Designing a nanobody against a DUF2917 domain-containing protein

Our target is a DUF2917 domain-containing protein from Roseateles, possibly a single domain of it, with this sequence: MDSTITRTEITALPGSQRQQLELPASAASQLLKLRPGQRLLVQVSQGCLWLTRDGHLDDIFLPRGAQLQLQQAGNYRLGAFGPADAAVITSAL

Here is the starting nanobody, numbered sequentially like the target rather than by an antibody scheme: QVQLQESGGGLVQPGGSLRLSCAASGTFSRNSLLGWYRQAPGKERELVASIAASGVTAYAESVEGRFTISRDNVKNTLYLQMNSLKPEDTAMYYCRDRYTDSWGQGTQVTVSS

All the structures and binding outcomes here are computed predictions, not measurements.

We begin with L33Y/D101G, and this variant is predicted to be about as good a binder as the starting design. In CDR1, Leu33 rests against the target's Trp50 and Phe81. Tyrosine keeps both contacts and adds hydrogen bonds to the target backbone at Ala80 and Gly82. In CDR3, glycine gives up most of the contact that Asp101 makes with target Ala28. Nearby, the binder gains hydrogen bonds to target Ser29, while its Tyr99 stops packing against target Asp54. With no net gain, the start remains our working design.

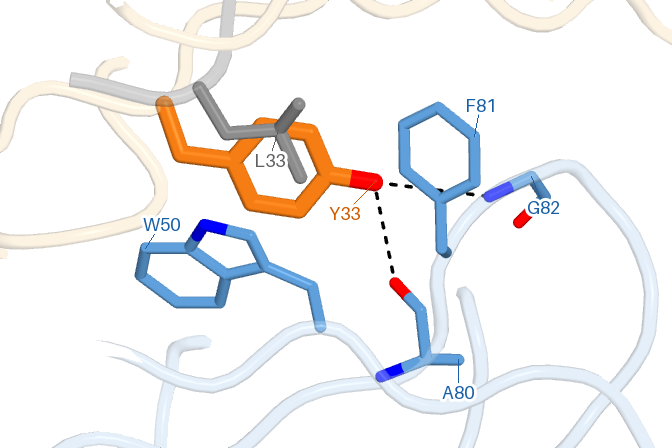
L33Y beside target Trp50, Ala80, Phe81 and Gly82, with the old side chain in gray, the new one in orange and the target's residues in blue. These views use one predicted model apiece and draw its polar contacts as dashes; the text goes by what most predictions agree on, which may be fewer bonds.

If R30K/N31V, in CDR1, is tested, it should come out behind the working design. Arg30 lies against target Leu57. Asn31 does much more, hydrogen bonding to target Thr52 and to the backbone of Arg53, Gly55 and His56. The variant cannot be placed reliably on the target, so we have no new contacts to inspect. Valine's side chain cannot form hydrogen bonds, which makes it the natural suspect, but the lysine may contribute too.

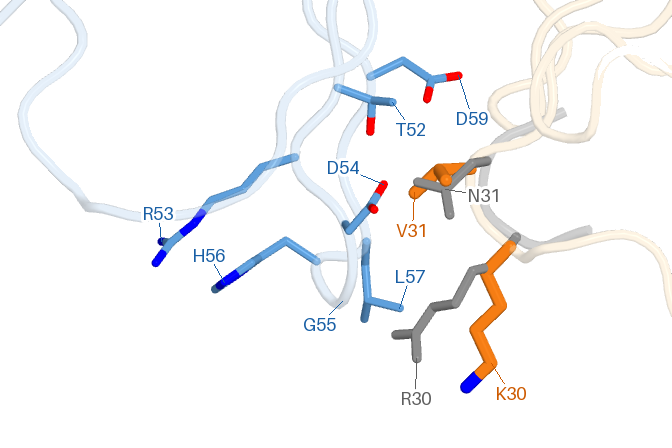
R30K/N31V with target Thr52, the stretch from Arg53 to Leu57, and Asp59.

The N31D/T57P variant is predicted to bind the target worse, and again its position is uncertain. Aspartate has nearly the shape of asparagine, but it can only accept hydrogen bonds, and it would bring a negative charge close to target Asp54. Thr57, in CDR2, only grazes target Phe81, though proline could distort the backbone there. Either substitution might be responsible, and we keep neither.

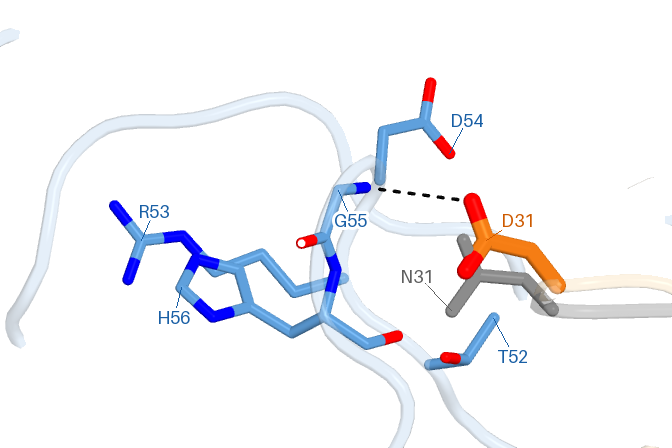
N31D with target Thr52, Arg53, Asp54, Gly55 and His56.

Next comes S50F/Y99F, which is modelled as a worse binder than the working design. Ser50, in CDR2, sits at the edge of contact with target Phe81 and Gly82, and phenylalanine is a far bulkier occupant. Tyr99 lies against target Asp54 and Arg77 and hydrogen bonds to the aspartate, a bond that phenylalanine's side chain cannot make. No dependable complex emerges, and this trial alone cannot separate the two effects.

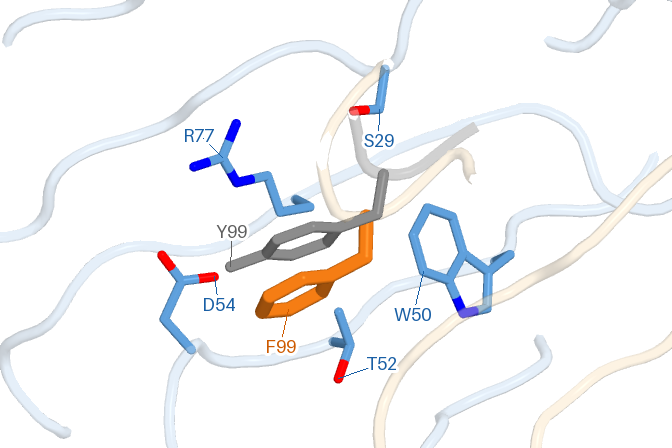
Y99F with target Ser29, Trp50, Thr52, Asp54 and Arg77.

Now take L33Y by itself, which should come out level with the working design. The tyrosine ring takes over leucine's contacts with target Trp50 and Phe81, and there is a new hydrogen bond to the backbone of Gly82. An aromatic ring suits these aromatic neighbors, but an extra bond need not bring a gain, perhaps because the polar groups must first shed water. Comparison with our first trial also suggests that D101G matters little there. The working design is unchanged.

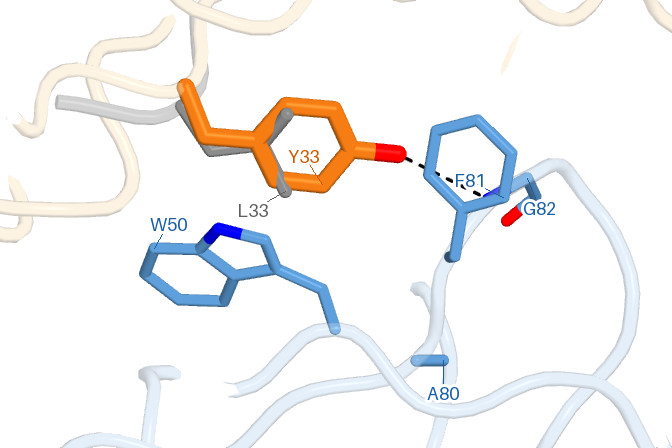
L33Y with target Trp50, Ala80, Phe81 and Gly82.

The R30I variant is expected to bind the target about as well as the working design. Arg30 leans on target Leu57, and isoleucine keeps that contact while also reaching Gly55. We can infer that this spot does not need a positive charge, since a plain hydrocarbon side chain serves equally well. Still, a tie does not replace the working design.

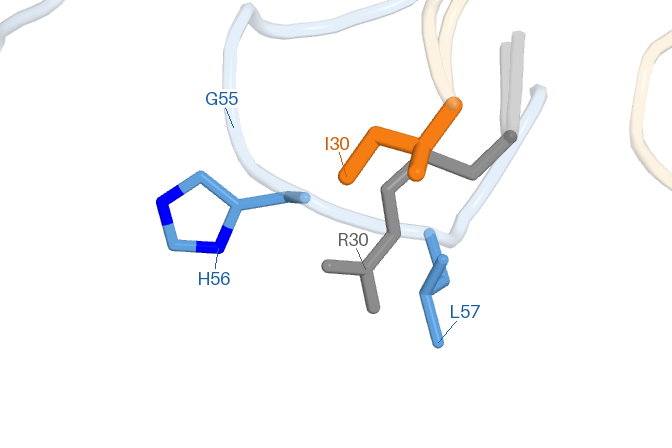
R30I with target Gly55, His56 and Leu57.

With S50F alone, we get a variant that is predicted to be a worse binder. Where serine just brushes target Phe81 and Gly82, phenylalanine leaves the model without a trustworthy arrangement of the two proteins. Probably the space is too tight for a ring, so a light contact is not necessarily a cavity waiting to be filled. This substitution could also account for the earlier S50F/Y99F result, which leaves the importance of the Tyr99 hydroxyl unsettled.

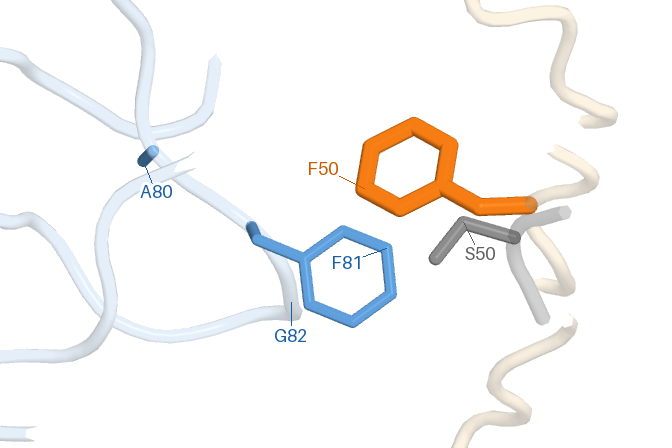
S50F with target Ala80, Phe81 and Gly82.

If L33Y/R98I is tested, it should come out ahead of the working design. Tyr33 again sits against target Trp50 and Phe81 and bonds to the Gly82 backbone. In CDR3, Arg98 makes hydrogen bonds to the target backbone at Ala27 and Ala80, and its own backbone bonds to Ser29. Isoleucine loses all of these and hardly reaches Ser29, but the neighboring Tyr99 now packs against target Trp50.

Because L33Y alone is neutral, R98I makes the difference, at least with Tyr33 present. Perhaps a compact, branched side chain helps CDR3 settle against the tryptophan, and that is worth more than the arginine's bonds. We carry both substitutions forward as the new working design.

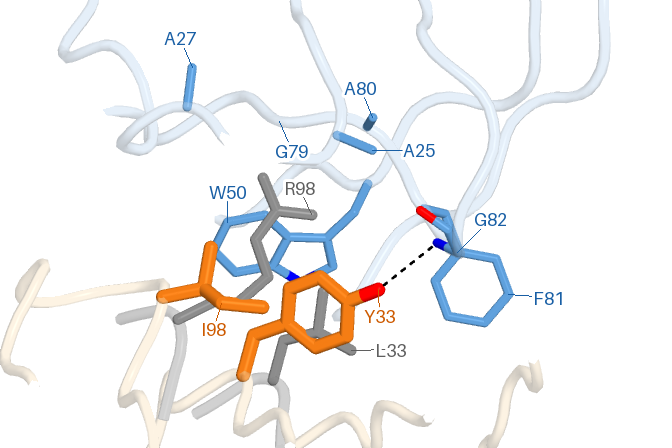
L33Y/R98I with target Ala25, Ala27, Trp50 and the stretch from Gly79 to Gly82.

The A58L/Y59Q variant, altered in CDR2, is predicted to bind the target far worse. Ala58 fits against target Phe81, while Tyr59 only skims Pro83, and after the substitutions no binding position can be assigned with confidence. Leucine may be too large for a place where a methyl group already meets the ring. Alternatively, losing the tyrosine may unsettle the nanobody itself.

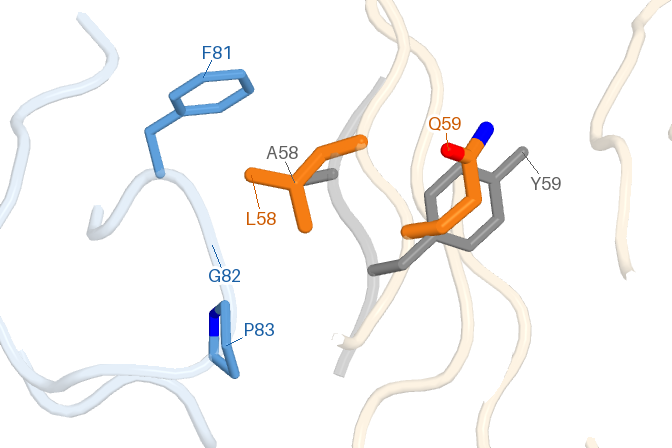
A58L/Y59Q with target Phe81, Gly82 and Pro83.

Returning to CDR3 with I98S, we find a much worse predicted binder than the working design. Isoleucine scarcely contacts the target, whereas serine recovers a hydrogen bond from its backbone to target Ser29. Yet two bonds disappear elsewhere, from binder Ser54 to target Asp59 and from binder Arg96 to the backbone of target Ser26. So the benefit of R98I is unlikely to come merely from removing arginine. Isoleucine's bulk and shape may support the loop in a way that little serine cannot.

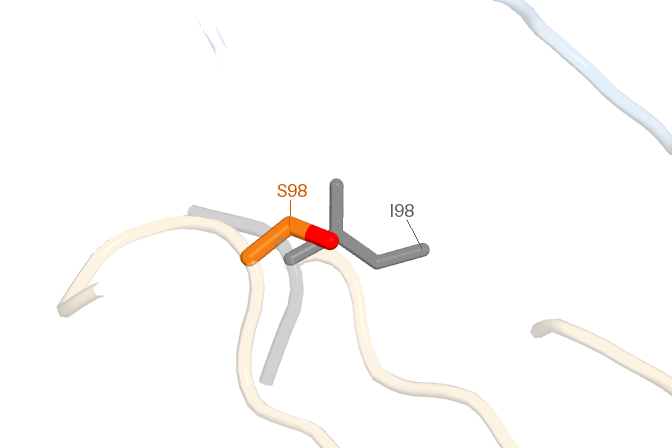
I98S, with no target residue near enough to be drawn.

If we test A53V/T57I, both in CDR2, the variant should finish level with the working design. The backbone of Ala53 hydrogen bonds to target Asp59. Valine loses that bond and makes only glancing contact with target Leu57 and Asp59, and the adjacent binder Ser54 loses its bonds to Asp59 too. Position 57 stays at the fringe of target Phe81 with either threonine or isoleucine. We keep the working design, remembering that a tie between designs can conceal opposing effects.

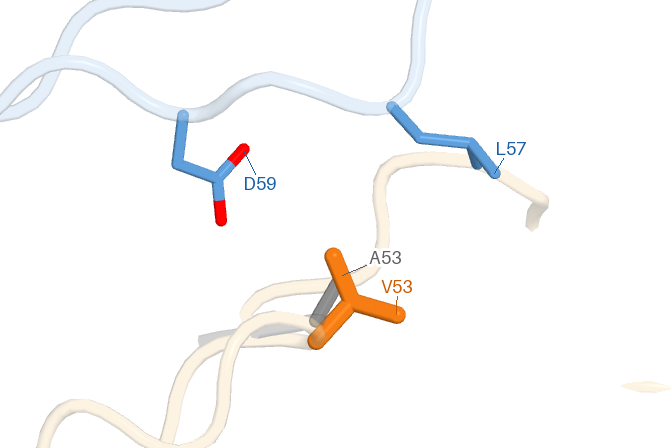
A53V with target Leu57 and Asp59.

The D101E variant is expected to bind the target far worse. Asp101 rests against target Ala28, and glutamate, with the same charge and one more methylene, yields no credible complex. Since glycine is tolerated here in an earlier background, the aspartate's contact seems dispensable and the extra length may be the trouble. The contacts themselves do not explain so large a drop.

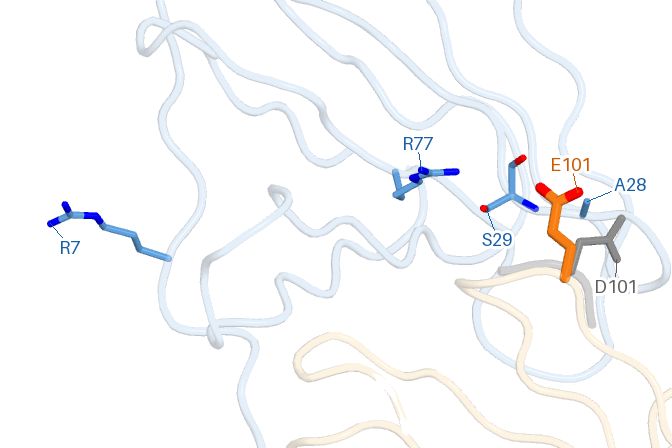
D101E with target Arg7, Ala28, Ser29 and Arg77.

On its own, T57I gives a better predicted binder than the working design, and we adopt it. Isoleucine, like threonine, makes only marginal contact with target Phe81. The new packing appears elsewhere, between framework Tyr37 and target Ser26. Isoleucine keeps threonine's branching while being more hydrophobic, and might subtly change how the nanobody sits, but the local contacts offer no clear explanation. We can now infer that A53V cancels this gain in the earlier pair, plausibly by breaking the bonds to target Asp59.

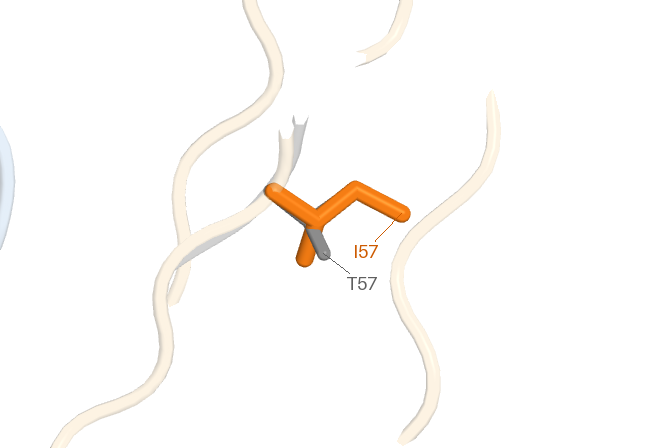
T57I, with no target residue within drawing range.

If Y33N/D101N is tested, it should fall far behind the working design. Asparagine at position 33 removes the ring that lies against target Trp50 and Phe81, and is probably too short to reach the Gly82 backbone. At position 101 it removes the charge beside target Ala28. The model cannot settle on a complex. A small polar residue seems a poor partner for two aromatic rings, although we cannot clear D101N of blame.

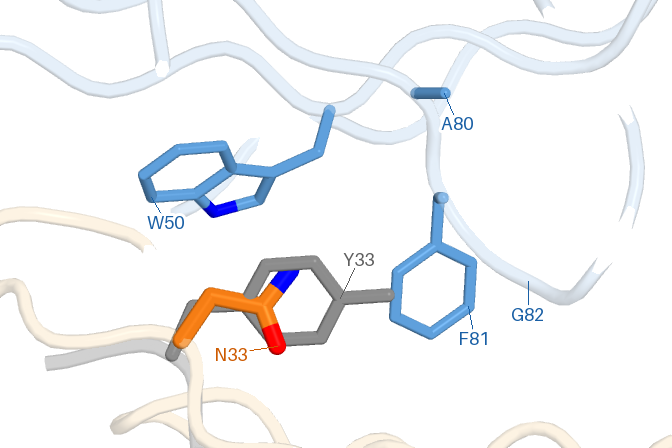
Y33N with target Trp50, Ala80, Phe81 and Gly82.

We revisit R30I, and this variant is predicted to bind the target better than the working design. Here Arg30 lies against target Gly55 and Leu57, while isoleucine lies against Gly55 and His56. Next door, binder Asn31 gains packing against target Asp54. The shorter side chain may let CDR1 nestle closer to this target loop. Notice that the same substitution is neutral in the starting design, so its value seems to depend on the changes made since. It joins the working design.

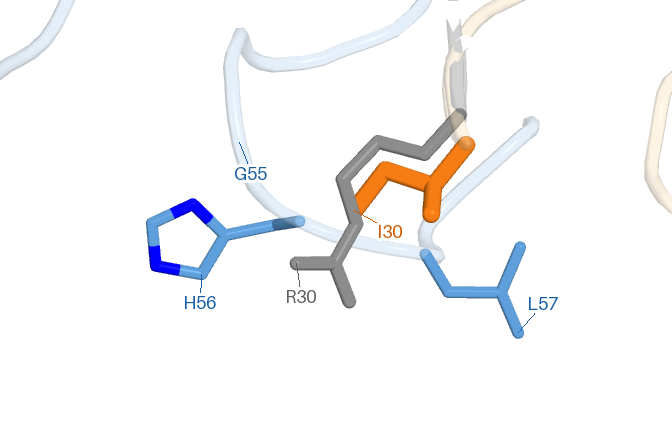
R30I with target Gly55, His56 and Leu57.

The Y33K/I98L variant is modelled as a far worse binder than the working design, with no well-defined placement on the target. Lysine puts a flexible, charged chain where Tyr33 meets target Trp50, Phe81 and the Gly82 backbone. Leucine moves the branch point of Ile98, which lightly touches target Ser29 and Trp50. Both changes could disturb the fit around the tryptophan, and we cannot apportion the loss.

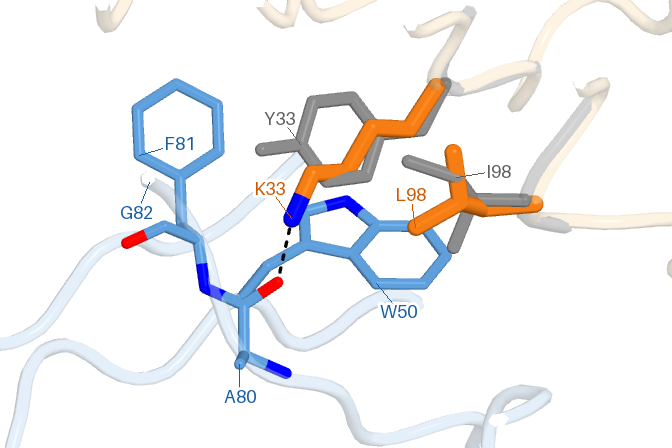
Y33K/I98L with target Trp50, Ala80, Phe81 and Gly82.

Our best design therefore carries R30I/L33Y/T57I/R98I. It is predicted to bind far better than the start, although its modelled interface is only moderately confident.

Here is its sequence: QVQLQESGGGLVQPGGSLRLSCAASGTFSINSYLGWYRQAPGKERELVASIAASGVIAYAESVEGRFTISRDNVKNTLYLQMNSLKPEDTAMYYCRDIYTDSWGQGTQVTVSS

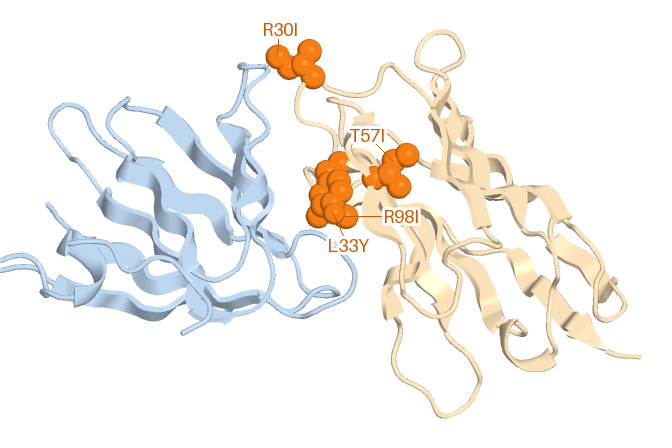
The whole final complex, with the target in pale blue, the binder in pale orange and the side chains that differ from the start as orange spheres.

So what does this target want? The predictions favor hydrophobic and aromatic cover for its Trp50, Phe61 and Phe81, supplied by the binder's Tyr33, Ala52, Val56, Ala58 and Tyr99. Leucine also serves at position 33, but tyrosine is present in every improved design. For the target stretch from Thr52 to His56, they favor the hydrogen bonding of Asn31, with isoleucine beside it at position 30 and Tyr99 reaching target Asp54 and Arg77. Around the edges, binder Tyr37, Arg45 and Arg96 bond to the target loop from Ala25 to Ala27, while Leu47 and Ala60 meet target Pro83.

The predictions also favor isoleucine at binder positions 57 and 98, though neither makes much direct contact, and they favor keeping Ser50 and Ala53 small. They argue against phenylalanine at 50, serine at 98 and glutamate at 101. With less certainty, because these substitutions come only in pairs, they argue against replacing Asn31, enlarging Ala58 or putting asparagine or lysine at 33.